# Substitutions in a minibinder against a probable phosphoglycerate mutase

The target is a probable phosphoglycerate mutase from Alphaproteobacteria.

Target sequence: MILPHIPFVLIRHGQTDANRDNLIAGRTEAQLTEEGRRAAAAMANNSYGQPVMVFTSPQQRARETALLAFPDQTAVVVKDLRERDWGVHEGRPVSELPPRFSTPEGGEAWETLLQRMGSAICECMDLAGSRLPVIVAHSGTVRAARALTGQDATGPSAPNTTPLLYTPASGTWREQPLLAEGMMK

Starting binder: MKRKRFRQPPWLRRVLPTAEARRRYARALLAWYPHVRPIETPDGIDFELAEDEAEFAFEPWAQ

Modelled complex:
């Protein structure tokens, strides 16, 4: 699958109790910590230098992050932005995560995650029209985007509440973090 | 009537310093909780539920 050469922004939701406690939360809901809420609300001061359209995963942690970070618009919920279902590993310590490219028992295959995330990002691009799509979702979403843009999907999880801009370049893509001040300049 | 009132949690004022921002946030939450009755206050919005529906189902306002 190849993404259209249209810029987009991904934001991993704010810190949750599961993140703080190093527990696996895929399909399982988790609550934003006060730190996560503060970080999300701080993003409300960001300028993207152009009109944006905001999208969110259906899960509470993503929706609340979007609500705090973009108080002036209602994010569009896109069902397929939901985090990877980790099956029998849900609620267990992150240290017990199986290999990312294998299929967890009772959970979601990597290929299935890639397909639905790719389709969801395309849907966001289509709905945004000429606006920059800004997508509030999960670490699994960032990994899928890295794989779909020809970048390394392995390594540490993306930091919470740190906007990542994906820009097409000649035959490739560039991912760059955006900081609160000076963003999109 | 056996109804429980949920006042805005302390973190909300720390995170959203204006009453207008707190009201906007609270109104947006109502879309997730259609059984919740809002109570306008000078400082924001409190929520009210029937006691048997309020237990643990209203996590954003739970302490």
């Amino acid at each position: 699958m190849i993404l259209p050469h249209i810029p987009f922004v991904l934001i991993r939701h704010g810190q949750t109790d599961a993140n703080r406690d190093n527990l696996i939360a895929g399909r399982t809901e988790a609550q934003l910590t006060e730190e996560g809420r503060r970080a999300a609300a701080a993003m409300a001061n960001n300028s993207y230098g152009q009109p944006v359209m905001v999208f969110t995963s259906p899960q509470q942690r993503a929706r609340e992050t979007a609500l705090l970070a973009f108080p002036d618009q209602t994010a569009v919920v896109v069902k397929d932005l939901r985090e990877r279902d980790w099956g029998v590993h849900e609620g267990r310590p992150v240290s017990e995560l199986p290999p990312r490219f294998s299929t967890p028992e009772g959970g979601e295959a990597w290929e299935t995650l890639l397909q639905r995330m790719g389709s969801a990002i395309c849907e966001c691009m289509d709905l945004a029209g000429s606006r920059l799509p800004v997508i509030v979702a999960h670490s699994g979403t960032v990994r899928a985007a890295r794989a779909l843009t020809g970048q390394d999907a392995t390594g540490p999880s993306a930091p919470n509440t740190t906007p990542l801009l994906y820009t097409p370049a000649s035959g490739t893509w560039r991912e760059q973090p955006l900081l609160a001040e000076g963003m999109m300049k | 009537m056996k109804r429980k009132r949920f006042r805005q949690p302390p973190w909300l004022r720390r995170v959203l310093p204006t009453a207008e921002a707190r009201r906007r946030y609270a109104r947006a939450l109502l879309a997730w909780y259609p059984h919740v009755r809002p109570i306008e206050t000078p400082d924001g919005i409190d929520f009210e539920l029937a006691e048997d529906e309020a237990e643990f189902a209203f996590e954003p306002w739970a302490q």

Nothing here was measured: every structure and every effect on binding is a computed prediction.

## R14->K + Y25->F + P60->A

The binder with R14->K + Y25->F + P60->A is predicted to bind far less avidly than the starting design, our incumbent. Originally, R14 in helix 1 forms a salt bridge with target E34, Y25 in helix 2 rests against target L67 and L68, and loop residue P60 grazes target R37. The variant cannot be placed reliably, and no single substitution can be blamed.

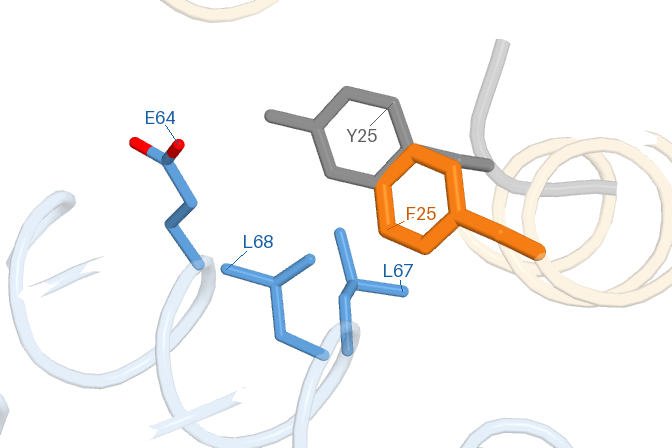
Y25->F beside target E64, L67 and L68, with the old side chain gray, the new one orange and target residues blue. In every panel, a dashed line is a polar contact in that particular model; some don't hold up in repeat predictions, and the text doesn't count them.

## Y25->N

With Y25->N alone, predicted affinity falls steeply, and no convincing binding mode emerges. Asparagine is short and polar, so it probably cannot cover the target's L67 and L68 as the aromatic ring does.

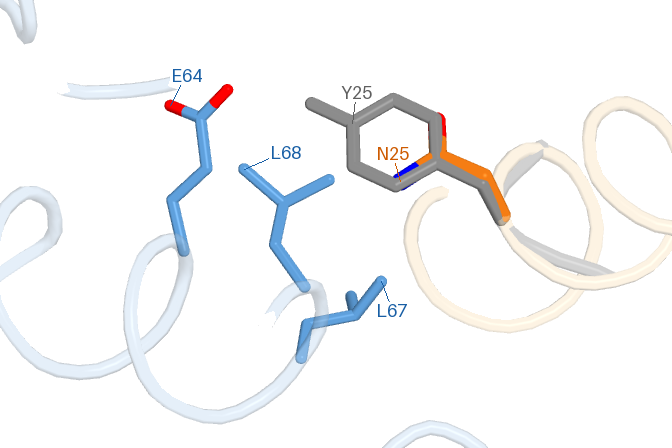
Y25->N overlaid on the earlier pose, near target E64, L67 and L68.

## A28->G + W32->I + E55->R

The predicted effect of A28->G + W32->I + E55->R is stronger binding, and this variant becomes the incumbent. In helix 2, W32 lay against target R63, whereas I32 reaches Q60, R63 and E64, and G28 largely gives up alanine's contact with target L67. Position 55, in helix 3, has no lasting contact either way.

The binder shifts: its L29 meets target E64, W11 gains R38, and V15 trades R37 for A41, while its R24 loses a salt bridge to target D72. Smaller side chains may let helix 2 seat better, though this variant cannot apportion the credit.

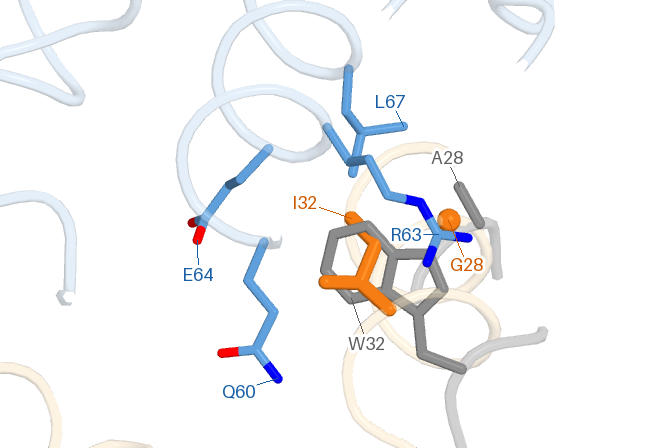
W32->I and A28->G with target Q60, R63, E64 and L67.

## I32->N

For the I32->N variant, the modelled interface binds far worse, with no dependable placement. The target's Q60, R63 and E64 have polar tips but hydrocarbon stems, which plausibly suit isoleucine better than a similarly sized amide.

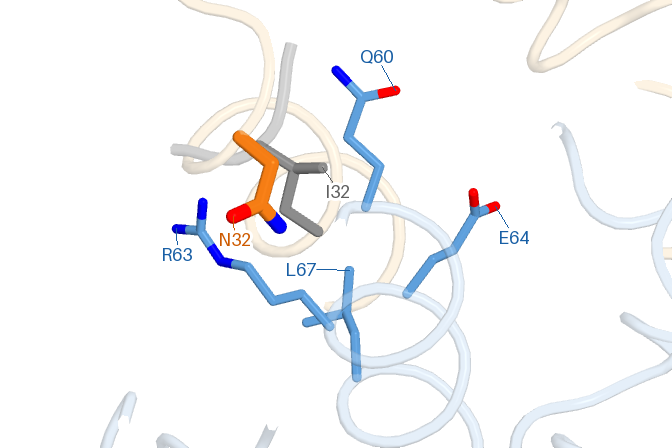
I32->N overlaid on the earlier pose, among target Q60, R63, E64 and L67.

## Y33->H

After Y33->H, the binder is expected to bind more loosely. In the loop after helix 2, histidine keeps tyrosine's hydrogen bond to target E64 but loses its packing against Q60. Binder Y25 also loses a hydrogen bond to E64, amid other rearrangements. The larger ring seems to supply more than a donor.

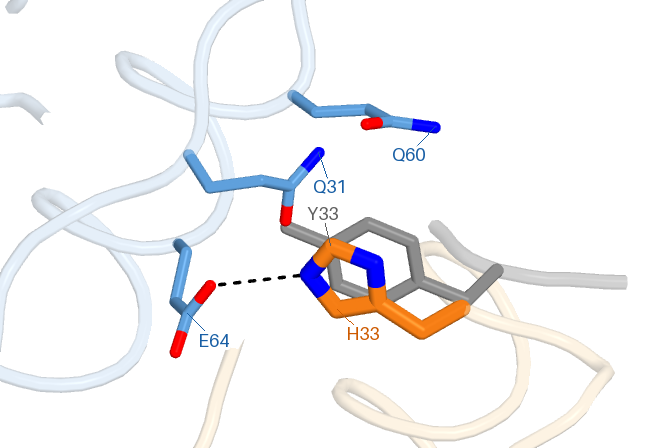
Y33->H with target Q31, Q60 and E64.

## F58->Y

Introduced into the binder, F58->Y leaves predicted affinity about level. This loop residue goes from brushing target Q31 to lying against it, but the binder shifts and its Y25 loses the hydrogen bond to target E64. Gains and losses may cancel, and F58 stays.

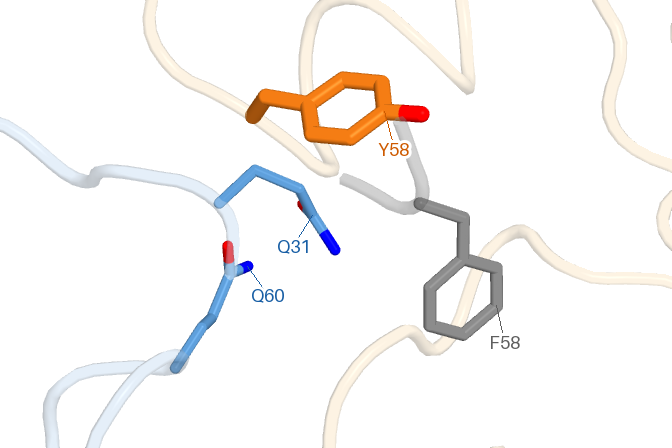
F58->Y near target Q31 and Q60, with the old binder overlaid on the new pose.

## G28->A

The binder with G28->A is expected to bind less avidly than the incumbent. Restoring the methyl group restores contact with target L67, and alanine normally favors a helix, yet glycine fares better. I infer that helix 2 approaches the target too closely here to benefit from a side chain.

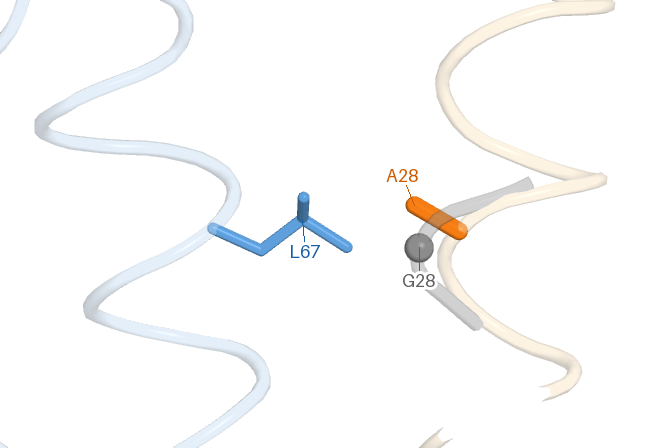
G28->A beside target L67.

## R14->L

With R14->L, computed affinity roughly matches the incumbent's, which is retained. Leucine makes no lasting contact, giving up the salt bridge to target E34 but also relieving an encounter with the like-charged target R38. Binder W11 meanwhile gains a hydrogen bond to E34. The bridge looks dispensable, perhaps because it comes with repulsion.

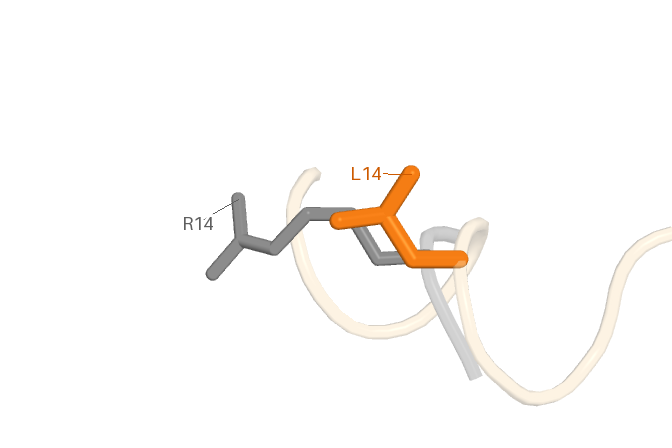
R14->L with the old binder overlaid on the new pose and no target residue near enough to draw.

## Y25->E

The computed effect of Y25->E is much weaker binding, without a credible docked arrangement. Tyrosine covers target L67 and L68 while hydrogen bonding to E64. Glutamate would put a charge against the leucines and beside another carboxylate, both presumably costly.

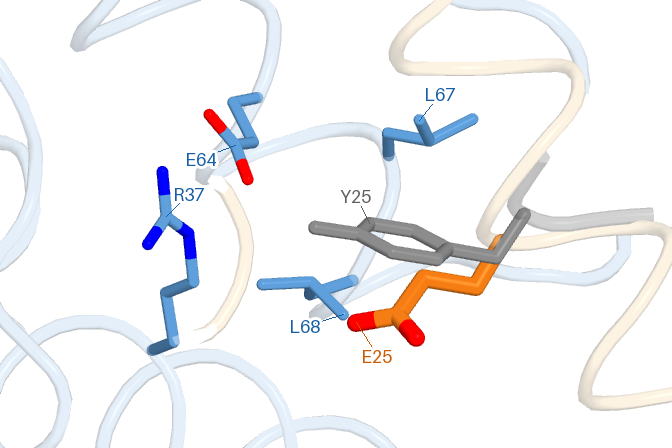
Y25->E overlaid on the earlier pose, near target R37, E64, L67 and L68.

## R14->K + I32->W + P60->W

For R14->K + I32->W + P60->W, the interface is predicted to bind worse. K14 loses the salt bridge to target E34. W32 keeps target R63 but exchanges Q60 and E64 for L67 and T74. W60, replacing a marginal proline, meets target Q31, Q60 and E64, and its backbone hydrogen bonds to R37.

The binder shifts, and its W11 loses packing against target E34 and R38. The added bulk may disturb existing contacts, though the individual effects are inseparable.

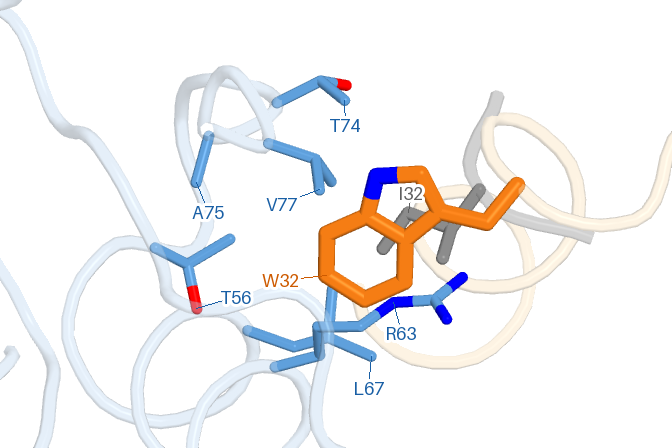
I32->W with target T56, R63, L67, T74, A75 and V77, the old binder overlaid on the new pose.

## L29->M

After L29->M, the modelled binder binds much as before, so leucine stays. Both side chains reach from helix 2 to target E64 and L67, suggesting that either hydrophobe serves. Elsewhere, binder W11 gains a hydrogen bond while Y25 and the A31 backbone lose theirs.

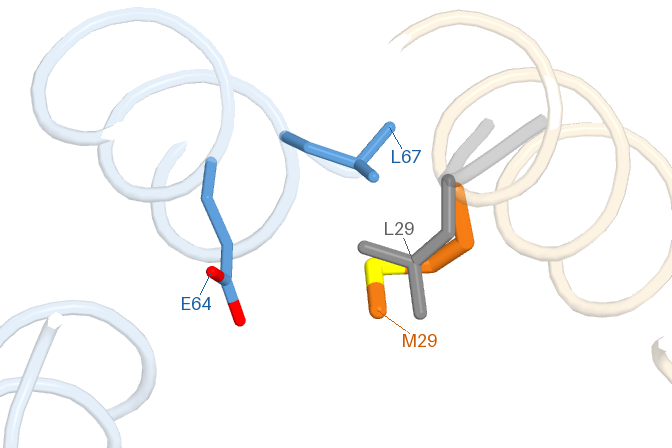
L29->M against target E64 and L67.

## I32->S

Introduced into the binder, I32->S severely compromises predicted affinity, leaving its placement uncertain. Serine offers little to lay against target Q60, R63 and E64. Like asparagine, it suggests that this position needs nonpolar bulk.

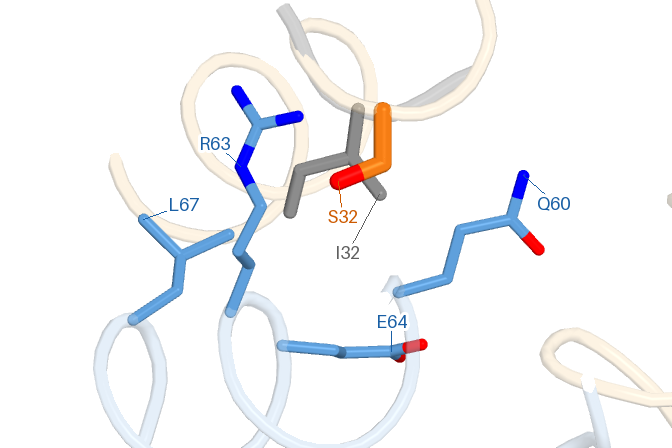
I32->S overlaid on the earlier pose, among target Q60, R63, E64 and L67.

## G28->M

The binder with G28->M is predicted to bind far less avidly, and no trustworthy complex emerges. Glycine only skims target L67. Alanine's penalty and methionine's larger one both fit a site with almost no room.

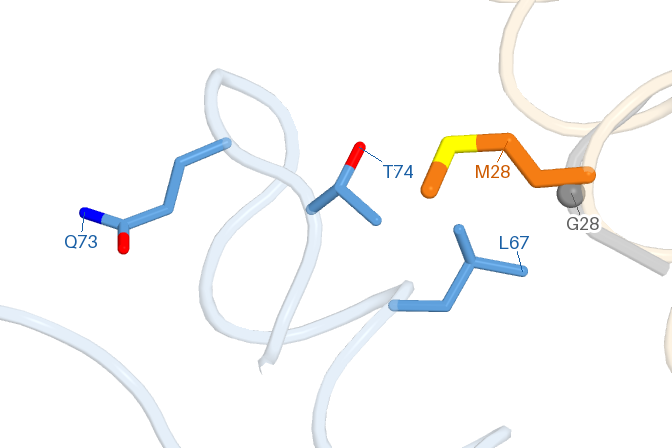
G28->M near target L67, Q73 and T74.

## W11->Y + A31->I + F58->E

With W11->Y + A31->I + F58->E, predicted affinity decreases. In helix 1, Y11 retains tryptophan's contacts with target E34, R37 and R38, using a smaller ring. In helix 2, I31 loses alanine's backbone hydrogen bond to target R63. E58 leaves target Q31 and just brushes D17, a like charge. Any of these could contribute.

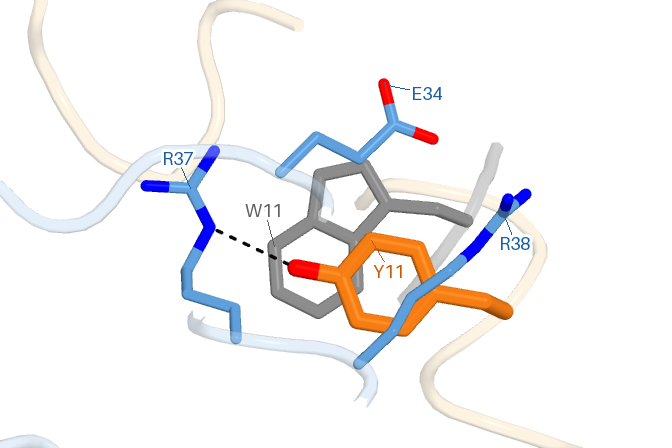
W11->Y with target E34, R37 and R38.

## E59->H

The expected effect of E59->H is stronger binding, making this the incumbent. Glutamate had no persistent contact, and histidine only grazes target Q31. Neighboring binder F58, however, now lies against target E29 and A30, although W11 loses target R38 and V15 loses A41. The benefit may be indirect, with removal of a negative charge letting the loop settle near the target's E29.

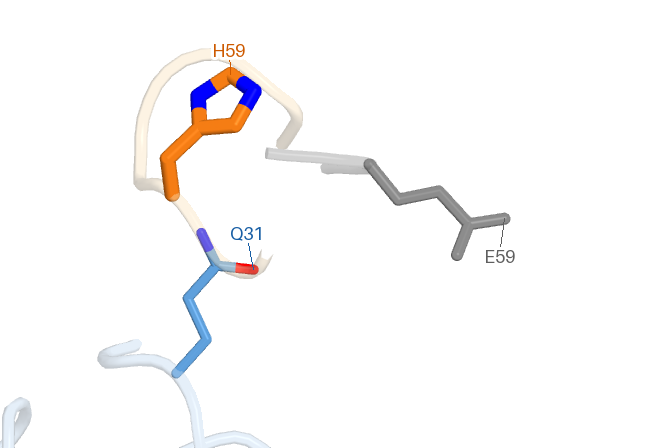
E59->H near target Q31, with the old binder overlaid on the new pose.

## R14->P + L29->T + F58->L

For R14->P + L29->T + F58->L, the modelled interface binds far worse and has no well-defined geometry. Proline removes the bridge to target E34 and may distort helix 1. Threonine offers less surface to target E64 and L67, and leucine replaces the ring against target E29, A30 and Q31. Which matters most is unresolved.

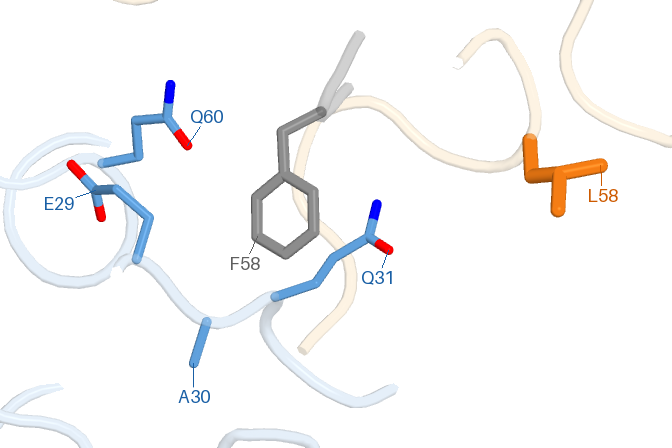
F58->L overlaid on the earlier pose, near target E29, A30, Q31 and Q60.

## F58->Y alongside H59

After F58->Y, the binder is now predicted to bind tighter, and the substitution is kept. Tyrosine gives up packing against target E29 and A30 but keeps Q31, and adds hydrogen bonds to Q31 and R37. The same substitution made little difference beside E59, so H59 may position the loop where tyrosine's polar group becomes useful.

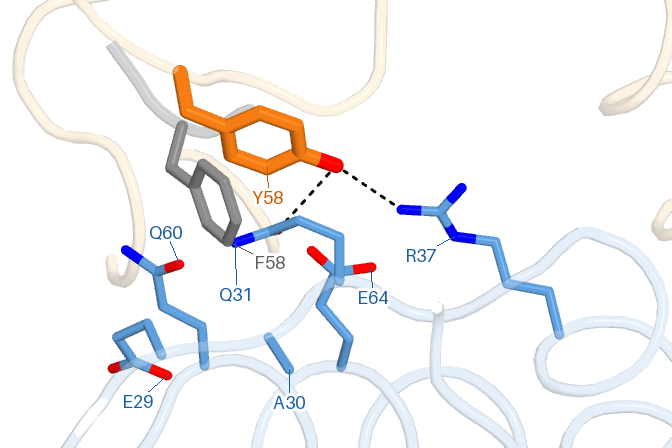
F58->Y with target E29, A30, Q31, R37, Q60 and E64.

## The resulting design

The best design carries A28->G + W32->I + E55->R + F58->Y + E59->H. It is predicted to bind far better than the start, with a confidently modelled interface.

Final binder: MKRKRFRQPPWLRRVLPTAEARRRYARGLLAIYPHVRPIETPDGIDFELAEDEARFAYHPWAQ

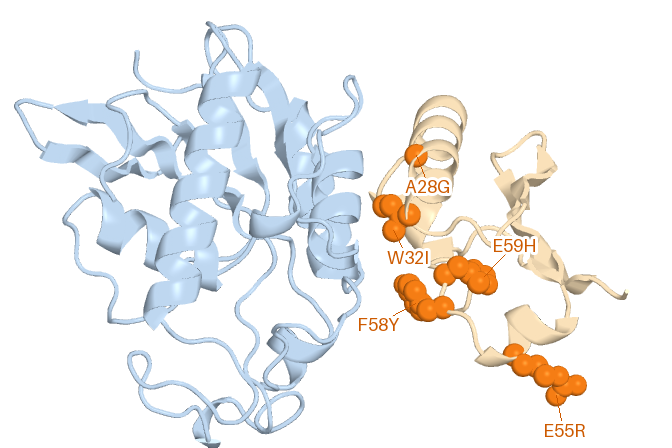
The final complex, target pale blue and binder pale orange, with side chains that differ from the start as orange spheres.

## What this target wants

The predictions favor a largely nonpolar face on the binder's helix 2, laid against the target helix bearing Q60, R63, E64, L67 and L68. That means tyrosine at binder position 25, glycine at 28, leucine or methionine at 29, and isoleucine at 32. Just beyond, binder Y33 supplies both packing and a hydrogen bond. Y58, accompanied by H59, adds hydrogen bonds to target Q31 and R37.

Binder W11 and V15 cover the target's E34, R37 and R38, L16 meets L68, and R24 pairs with D72, though none of these was tested alone. The salt bridge from binder R14 appears optional.

The predictions disfavor asparagine or glutamate at binder position 25, small polar residues at 32, added bulk at 28, and histidine at 33. Extra contact alone does not ensure better predicted binding, and a substitution that looks neutral can help once its neighbor changes.